The target was a DUF4913 domain-containing protein from the *Rhodococcus erythropolis* group.

Target sequence: MSFDEEPTADEEPTIDPAFDSVDAFVEGWLSNIINRRINDKNGLKWDPCWWRYPEVDARLTALWWAWETARATVDDGSAMSNWWIHHCDPHMRVLLDADTGPMSGTREDGTWRGHGPLPYEPRPDSDPNQLEQP

Starting nanobody, with both chains numbered sequentially from their first residue: DVQLQESGGGSVQAGGSLTLSCTASGLTFGGGLMGWYRQAPGKERELIATIFNSGRTTYKDSVQGRFIITRDNTGDNTKSTVTLQMNRLKPEDTAVYYCNTFDAIKLEPTWGQGTRVTVSS

Predicted complex (target, then binder):
């Protein structure tokens, strides 16, 4: 039994966030602190209208909450370093990838609409009455 | 270290105008996001206006159209002056007004000392 790993079922631990939204986090801090080669021939890809991409929006939202958690962890000086290495870097490696990333087709004229959704086929032999699944 | 100084508070009759100023120093990349909060007696501090380094602004509905936030950064982006022009003031605008920025290195908000605004009927 671990005394330090308490269940949080009824606890609403509220971090007082520095930003009110993922939009504010990206515009107010993230986009200013990350300075890389973007949208040139050998650079990474980033659409300034990142919110139009569901995966980008979802990943940055998760990244923002992980950032707020790390920031609020005052008794662990490694928390923010872990955020960079374990959260930010892996997400940015995916998001900014010019070949396979969700914004990889970004054009200066703004006409690219992103990659399509994952193809899907129903599982064979699933319950014939899927709509009545418990 | 980031330091903020507010000025421009005072007393004014309803319908009048005031201009608040906040000088900020010790900034990283111009402060990124800067804002004005206010706290009326007995109430929680509330965000009323923000301005990003890009110049984009947001406003709380209760001040939209009456208040205008602007900023002017030094060329090296270590200092900024943020201004809140308050027009058509109402008694409900009576509060202590605080300038705020996020310290991008310490990762925590920095607050000014506040400047009092009193709007009389």
């Amino acid at each position: 039994m671990s005394f330090d790993e308490e269940p949080t079922a009824d606890e609403e631990p509220t971090i007082d966030p520095a930003f009110d939204s993922v939009d504010a986090f990206v515009e107010g801090w993230l986009s200013n602190i990350i300075n890389r080669r973007i949208n040139d021939k050998n650079g990474l890809k980033w659409d300034p209208c990142w919110w139009r991409y569901p995966e980008v929006d979802a990943r940055l939202t998760a990244l923002w909450w992980a950032w707020e958690t790390a920031r609020a962890t005052v008794d662990d000086g490694s928390a923010m370093s872990n955020w960079w290495i374990h959260h930010c870097d892996p997400h940015m490696r995916v998001l900014l990838d010019a070949d396979t990333g969700p914004m990889s087709g970004t054009r200066e004229d703004g006409t690219w609409r992103g990659h399509g959704p994952l193809p899907y086929e129903p599982r064979p032999d699933s319950d014939p009455n899927q709509l009545e699944q418990p | 270290d980031v330091q903020l100084q507010e000025s421009g508070g005072g007393s004014v009759q309803a319908g009048g105008s005031l201009t608040l100023s906040c000088t900020a120093s010790g900034l990283t990349f111009g402060g990124g996001l800067m804002g004005w909060y206010r706290q009326a007696p007995g109430k929680e501090r509330e965000l009323i206006a923000t301005i990003f380094n890009s110049g984009r602004t947001t406003y709380k509905d209760s001040v939209q159209g009456r208040f205008i936030i602007t900023r002017d950064n030094t060329g090296d982006n270590t200092k900024s002056t943020v201004t809140l022009q308050m027009n058509r003031l109402k008694p409900e605008d009576t509060a202590v007004y605080y300038c705020n920025t996020f310290d991008a290195i310490k990762l925590e908000p920095t607050w000014g000392q506040g400047t009092r605004v009193t709007v009389s009927s």

All structures and binding outcomes described here were computed, not measured, and experiments might show something different.

### Round 1: Phe29 and Ser54

The first round combined two mutations, tyrosine in place of Phe29 in CDR1 and asparagine in place of Ser54 in CDR2. The predicted affinity of the pair diminished relative to the template, which at this point was the starting design. In the template, Phe29 packed against the target's Asn32, and Ser54 hydrogen-bonded to the target's Glu27. The model settled on no reliable pose for the variant, so its new contacts cannot be read. Both replacements are larger and more polar, which may have suited these places poorly, but the round does not separate them.

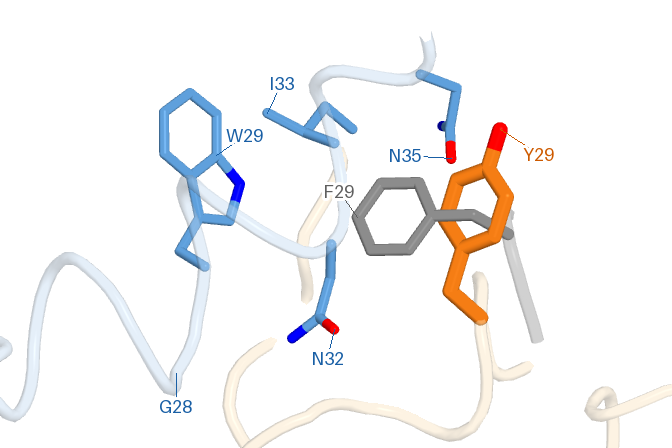
Tyrosine in place of the binder's Phe29, near the target's Gly28, Trp29, Asn32, Ile33 and Asn35; the old side chain is gray, the new one orange and the target's residues blue. Throughout, dashed lines are the polar contacts of just the one model drawn; only those that persist from model to model count as bonds in the text.

### Round 2: Phe29 and Phe52

Valine was placed at Phe29 and leucine at Phe52. Introducing the two mutations together was predicted to decrease the binder's affinity for the target. Phe52, in CDR2, had packed on the target's Ala24, Glu27 and Gly28, while Phe29 had rested against Asn32. Both aromatic rings were exchanged for smaller aliphatic groups, and no dependable pose emerged. Loss of aromatic surface is a plausible cause, though the share of each mutation stayed open.

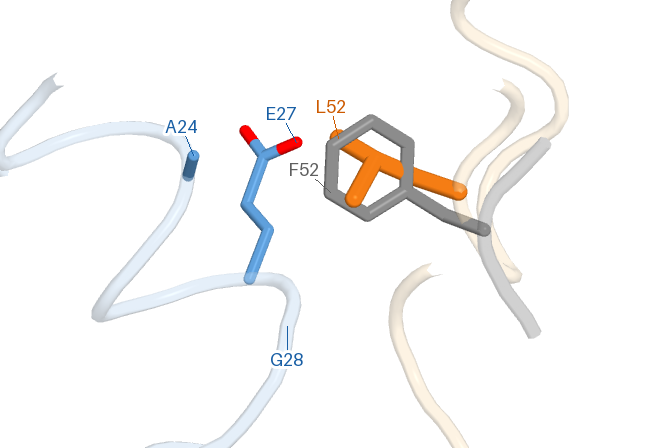
Leucine in place of the binder's Phe52, beside the target's Ala24, Glu27 and Gly28.

### Round 3: Arg56 and Phe102

This round placed glutamate at Arg56 in CDR2 and arginine at Phe102 in CDR3. Judged against the template, the variant's modelled hold on the target was looser. Arg56 had formed a salt bridge with the target's Glu27, and glutamate would set a negative charge near another. Phe102 had packed on the target's Ala18, Phe19, Trp29, Trp67 and Arg71, where an arginine would bring positive charge close to Arg71. Charge conflict is therefore a reasonable inference at either position, but the pose was too uncertain to show which mattered.

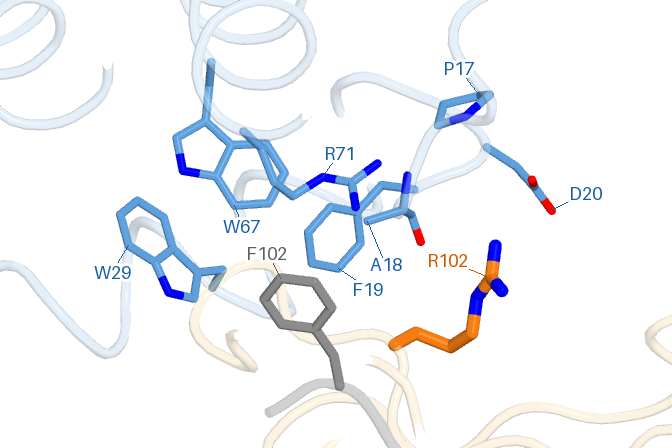
Arginine in place of the binder's Phe102, laid onto the template's pose near the target's Pro17, Ala18, Phe19, Asp20, Trp29, Trp67 and Arg71.

### Round 4: Arg56 and Leu107

Histidine replaced Arg56, and tyrosine replaced Leu107 in CDR3. With both mutations in place, binding was expected to increase relative to the template, and the pair was carried forward. His56 exchanged the salt bridge with the target's Glu27 for a hydrogen bond and packing against the same residue. Tyr107 kept the packing of Leu107 on the target's Trp29, Trp67, Arg71 and Met80 and added a hydrogen bond to Trp84, although the backbone hydrogen bond to Arg71 was lost. A side chain both aromatic and polar probably suited this tryptophan-rich patch, but the gain belongs to the pair.

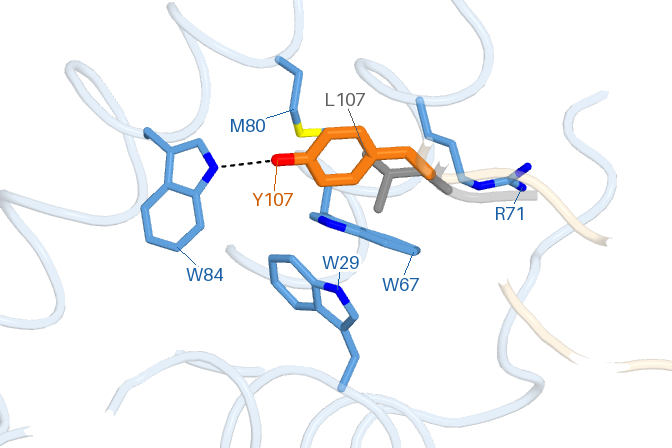
Tyrosine in place of the binder's Leu107, among the target's Trp29, Trp67, Arg71, Met80 and Trp84.

### Round 5: Phe29, Phe52 and Phe102

Three phenylalanines were changed at once: histidine at 29, lysine at 52 and methionine at 102. The triple variant was predicted to be a far worse binder of the target than the template. In the new template, Phe29 packed on the target's Asn32 and Ile33, Phe52 on Ala24, Glu27 and Gly28, and Phe102 on the cluster from Ala18 to Arg71 described earlier. No trustworthy pose was found for the variant. Removing three hydrophobic rings together probably cost much of the packing, but the loss cannot be divided among them.

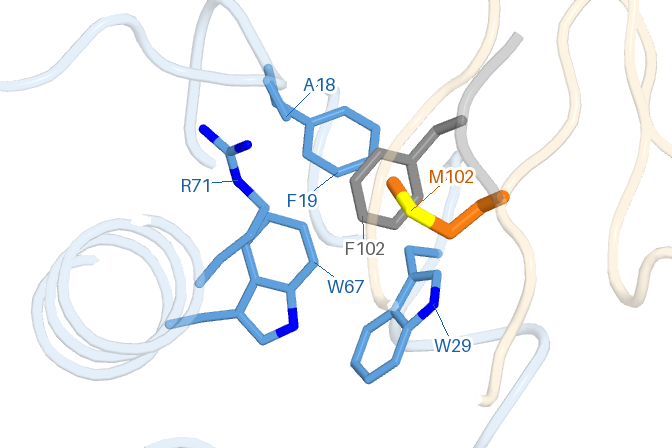
Methionine in place of the binder's Phe102, near the target's Ala18, Phe19, Trp29, Trp67 and Arg71.

### Round 6: Phe52 and Tyr107

Serine replaced Phe52, and leucine was restored in place of Tyr107. The predicted affinity of this pair was greatly diminished relative to the template. Serine is too small to reproduce the packing of Phe52 on the target's Ala24, Glu27 and Gly28. Leucine cannot make the side-chain hydrogen bond that Tyr107 had made to the target's Trp84. Either loss could have contributed; the pose was unresolved and the two were not tested apart.

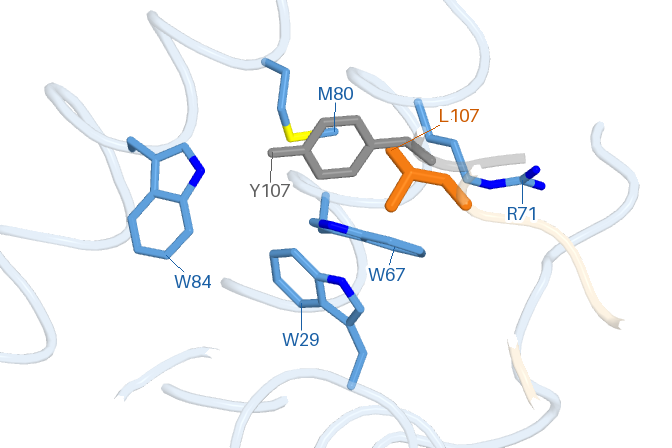
Leucine in place of the binder's Tyr107, near the target's Trp29, Trp67, Arg71, Met80 and Trp84.

### Round 7: Phe52, Ser54 and His56

Three CDR2 mutations were joined: leucine at Phe52, arginine at Ser54 and arginine at His56. Introducing them was predicted to decrease the binder's affinity for the target by a large margin. All three template residues met the target's Glu27, Phe52 by packing, Ser54 by a hydrogen bond and His56 by both. The arginines offered positive charge to that glutamate, yet the model gave no reliable pose. Charge attraction alone evidently did not rescue the predicted binding.

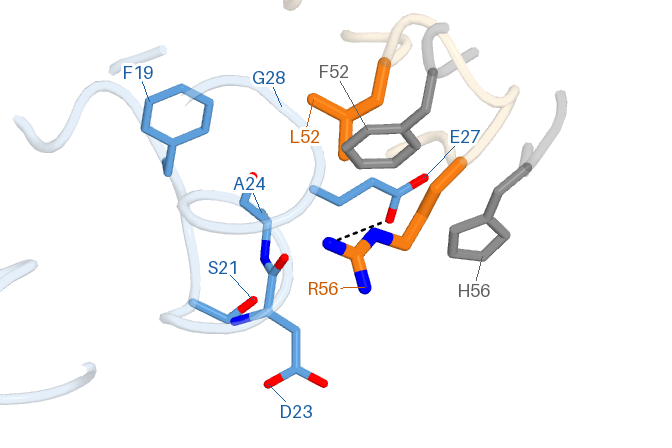
Leucine in place of the binder's Phe52 and arginine in place of His56, near the target's Phe19, Ser21, Asp23, Ala24, Glu27 and Gly28.

### Round 8: Leu33

A single mutation placed isoleucine at Leu33 in CDR1. Judged against the template, the variant's modelled hold on the target was firmer, and isoleucine was retained. Leu33 had packed on the target's Phe19; Ile33 kept that contact and added packing on Met1. The predicted pose also shifted, so the improvement may not come from this side chain's own contacts alone. The result is consistent with a branched aliphatic group fitting this hydrophobic spot.

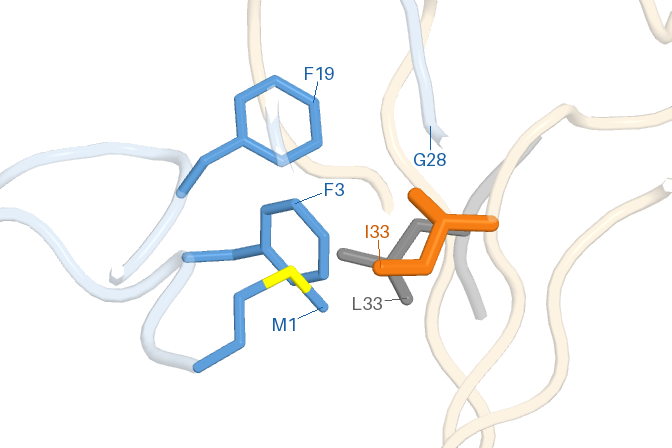
Isoleucine in place of the binder's Leu33, near the target's Met1, Phe3, Phe19 and Gly28.

### Round 9: Phe52

Leucine in place of Phe52 was now tested by itself. With this mutation, binding was expected to decrease strongly relative to the template. Phe52 had packed on the target's Ala24, Glu27 and Gly28, and the variant yielded no dependable pose. Here the loss could be assigned to one position. Leucine is hydrophobic too, so the missing aromatic ring is the likeliest explanation.

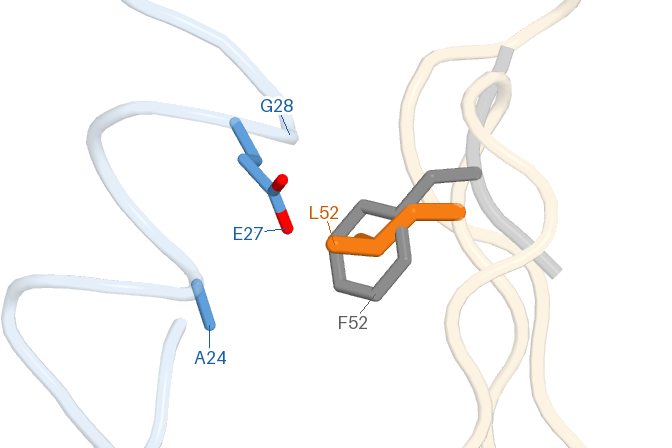
Leucine in place of the binder's Phe52, facing the target's Ala24, Glu27 and Gly28.

### Round 10: Phe52 and Thr110

Tyrosine replaced Phe52, and isoleucine replaced Thr110 in CDR3. The variant was predicted to be a better binder of the target than the template, and both mutations were kept. Tyr52 retained the packing on the target's Ala24, Glu27 and Gly28. Neither Thr110 nor Ile110 held a steady contact with the target, while Ile33 gained packing on Gly28. Preserving the aromatic ring probably allowed tyrosine to be accepted, but the contacts do not show which mutation produced the gain.

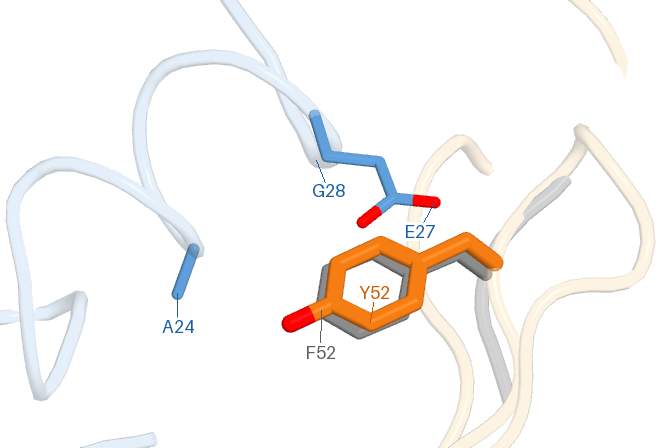
Tyrosine in place of the binder's Phe52, against the target's Ala24, Glu27 and Gly28.

### Round 11: Gly32 and Ser54

Serine replaced Gly32 in CDR1, and leucine replaced Ser54. The predicted affinity of the pair diminished relative to the template. Gly32 had made only slight contact with the target's Glu27, Gly28 and Asn32, and Ser32 made none that lasted. Leu54 could not keep the hydrogen bond to Glu27, as its side chain is nonpolar. The pose shifted as well, and Phe29 lost its packing on Asn32 and Ile33, as did Ile33 of the binder on Met1. The separate effects remain unresolved.

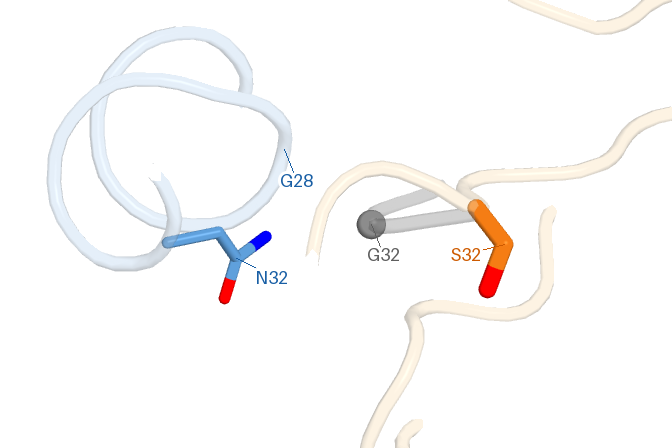
Serine in place of the binder's Gly32, near the target's Gly28 and Asn32.

### Round 12: Asn100, Phe102 and Pro109

Three CDR3 mutations were combined: arginine at Asn100, isoleucine at Phe102 and valine at Pro109. Introducing them was predicted to increase the binder's affinity for the target, and all three entered the template. Asn100 had packed on the target's Met1, whereas the side chain of Arg100 hydrogen-bonded to the backbone of Ala18. Ile102 packed only on Ala18 and Phe19, giving up Trp29, Trp67 and Arg71. Val109 packed on Ala18, where Pro109 had only grazed Arg71. Contacts from Ile33 and Tyr37 to Met1 disappeared. New contacts around Ala18 may have outweighed these losses, but the credit is shared.

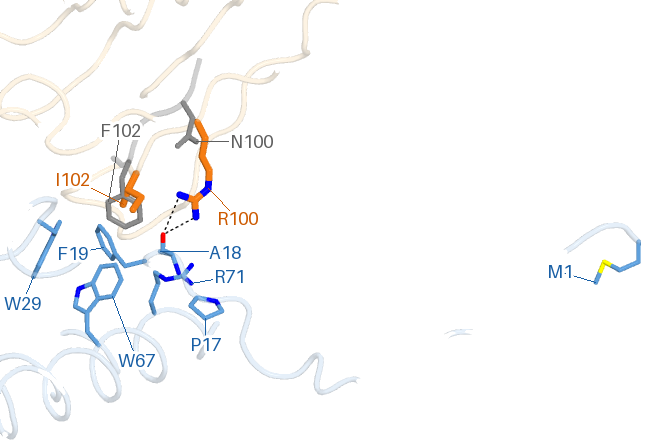
Isoleucine in place of the binder's Phe102 and arginine in place of Asn100, near the target's Met1, Pro17, Ala18, Phe19, Trp29, Trp67 and Arg71.

### Round 13: Ser54, His56 and Tyr107

Isoleucine was placed at Ser54, arginine at His56 and glutamine at Tyr107. Judged against the template, the variant's modelled hold on the target was much looser. Ile54 lost the hydrogen bond to the target's Glu27, while Arg56 formed a salt bridge with it. Gln107 kept the hydrogen bond to Trp84 and packing on Trp29, Trp67 and Met80, but not on Arg71. Asn53 gained packing on Asn32; Phe29 lost its own there, and Ile102 lost Ala18. The salt bridge did not compensate for the combined changes.

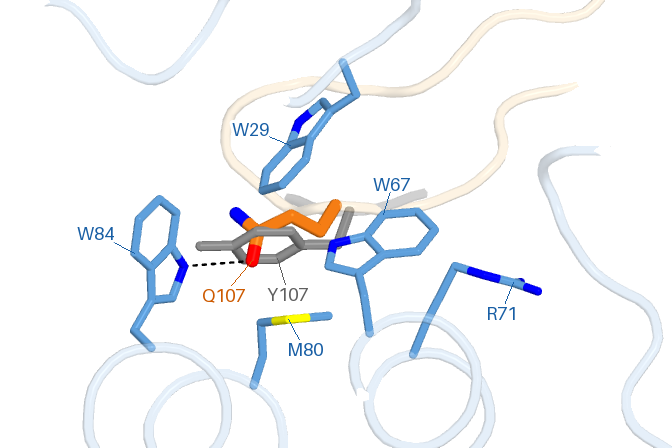
Glutamine in place of the binder's Tyr107, near the target's Trp29, Trp67, Arg71, Met80 and Trp84.

### Round 14: Phe29 and Tyr107

Glutamate replaced Phe29, and glutamine again replaced Tyr107. With both mutations, binding was expected to decrease relative to the template. Glu29 held no steady contact, whereas Phe29 had packed on the target's Asn32 and Ile33. Gln107 still packed on Trp29, Trp67 and Met80, but lost Arg71 and the hydrogen bond to Trp84. Replacing two aromatic rings with polar chains probably weakened the packing, in proportions the round leaves unknown.

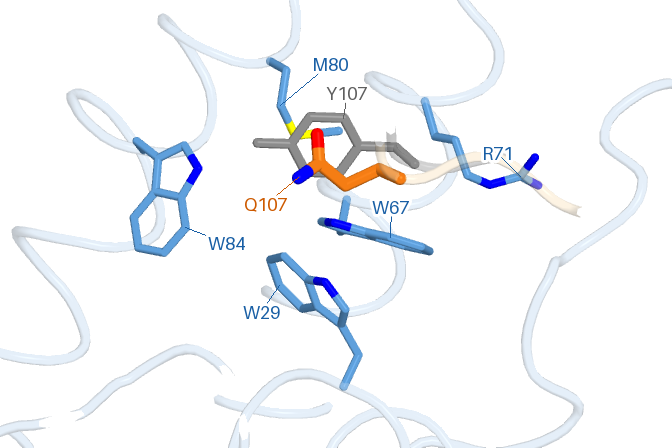
Glutamine in place of the binder's Tyr107, in the variant also carrying Glu29, with the target's Trp29, Trp67, Arg71, Met80 and Trp84.

### Round 15: Ile33

Valine in place of Ile33 was tested alone. The variant was predicted to be about as good a binder of the target as the template, which was left unchanged. Both side chains packed on the target's Phe19 and Gly28. Valine is slightly smaller but likewise branched and hydrophobic, which fits the near-equal result.

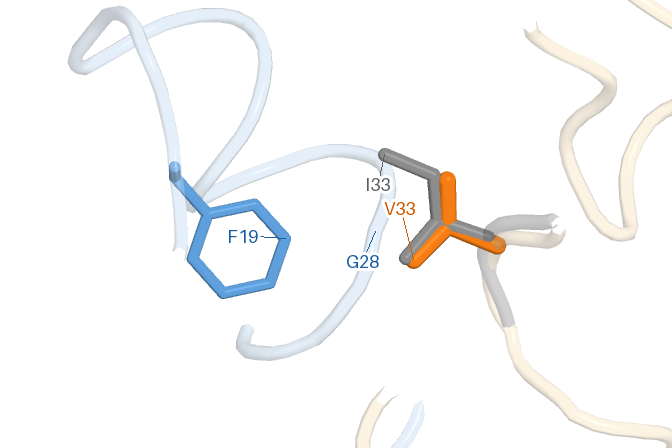
Valine in place of the binder's Ile33, near the target's Phe19 and Gly28.

### Round 16: Tyr107

Phenylalanine in place of Tyr107 was also a single mutation. Its predicted affinity diminished relative to the template. Phe107 preserved all the packing on the target's Trp29, Trp67, Arg71 and Met80, but lost the hydrogen bond to Trp84. Since the two residues differ only by a hydroxyl group, that polar contact probably accounted for the difference.

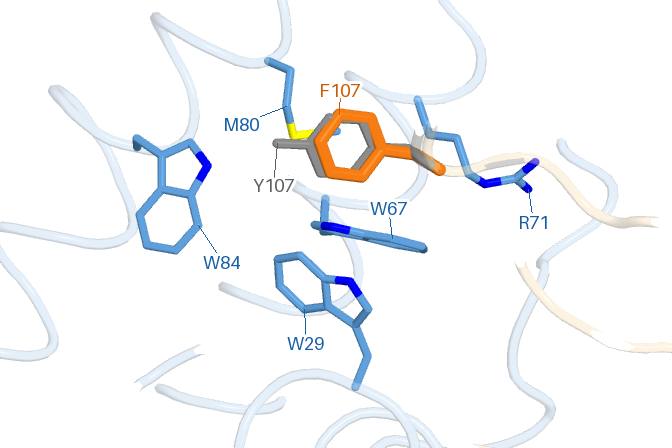
Phenylalanine in place of the binder's Tyr107, among the target's Trp29, Trp67, Arg71, Met80 and Trp84.

### Round 17: Phe29 and Tyr52

Lysine replaced Phe29, and histidine replaced Tyr52. Introducing the pair was predicted to decrease the binder's affinity for the target substantially. The template's Phe29 had packed on the target's Asn32 and Ile33, and Tyr52 on Ala24, Glu27 and Gly28. No reliable pose was available for the replacements. A charged chain at 29 and a smaller, more polar ring at 52 may both have been unfavorable, but neither was isolated.

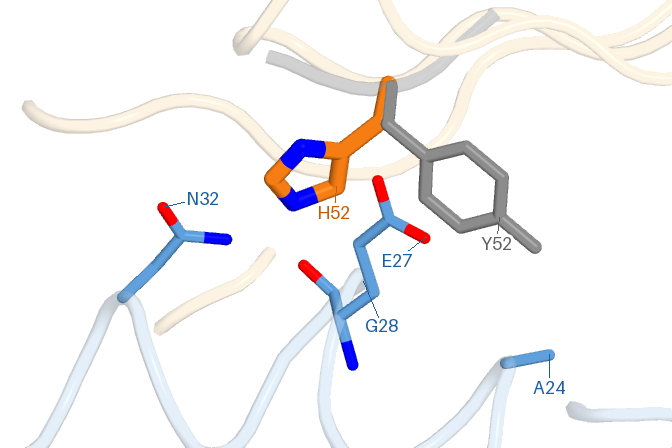
Histidine in place of the binder's Tyr52, laid onto the template's pose near the target's Ala24, Glu27, Gly28 and Asn32.

### Round 18: Tyr52, His56 and Ile102

Leucine replaced Tyr52, arginine replaced His56 and phenylalanine was restored at Ile102. Judged against the template, the variant's modelled hold on the target was looser. Leu52 lost packing on the target's Gly28, as did Ile33. Arg56 regained the salt bridge with Glu27, Phe102 regained packing on Trp67 and Arg71, and Ser54 packed on Glu27. Arg100 exchanged its hydrogen bond to the backbone of Ala18 for one to the backbone of Pro17 and a salt bridge with Asp16. The count of contacts therefore does not explain the loss; the missing aromatic ring at 52 is one possible cause.

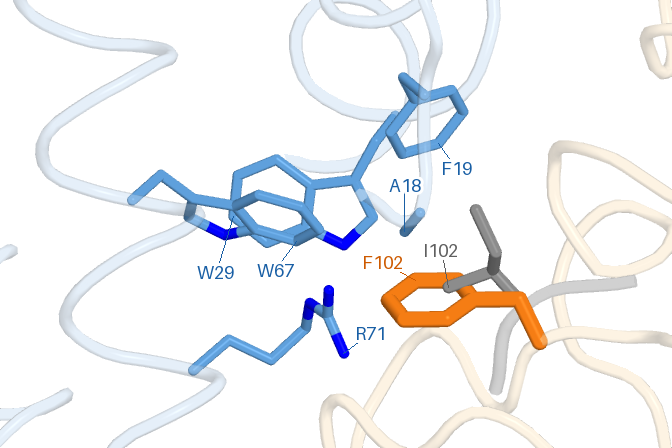
Phenylalanine in place of the binder's Ile102, near the target's Ala18, Phe19, Trp29, Trp67 and Arg71.

### The final design and what the target favors

The template left after round 12 remained the best design, and it was predicted to bind far better than the starting nanobody.

Final design: DVQLQESGGGSVQAGGSLTLSCTASGLTFGGGIMGWYRQAPGKERELIATIYNSGHTTYKDSVQGRFIITRDNTGDNTKSTVTLQMNRLKPEDTAVYYCRTIDAIKYEVIWGQGTRVTVSS

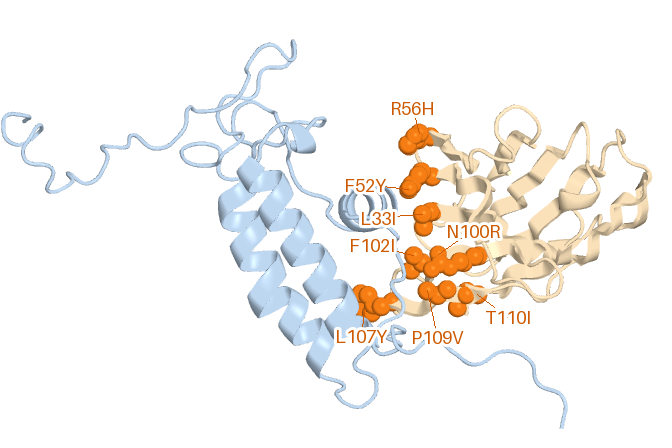
The whole final complex, with the target pale blue, the binder pale orange and the side chains that differ from the start shown as orange spheres.

The predictions favored an aromatic residue at position 52, against the target's Ala24, Glu27 and Gly28. Leucine failed there on its own, and serine, lysine and histidine failed in combinations. At 107, they favored tyrosine, which joins packing on Trp29, Trp67, Arg71 and Met80 to a hydrogen bond with Trp84; phenylalanine alone was worse. Position 33 called for a branched aliphatic side chain against Phe19, with isoleucine and valine nearly equivalent.

Other lessons are less certain because the mutations came together. Phe29 is best kept, since every variant that replaced it was predicted to be worse. The same holds for Ser54, whose small polar side chain hydrogen-bonded to Glu27. Histidine at 56 appeared in the improved designs, while glutamate there risks repulsion from Glu27, and a return to arginine never accompanied a gain. Around Ala18, the combination of Arg100, Ile102 and Val109 was favored as a set. At 102, arginine and methionine occurred only in losing variants, and restoring phenylalanine brought no gain in its one combination.

A binder for this surface should therefore, on these predictions, keep its aromatic and aliphatic packing, place polar groups where they can meet Glu27 and Trp84, and avoid trading packing for charge alone.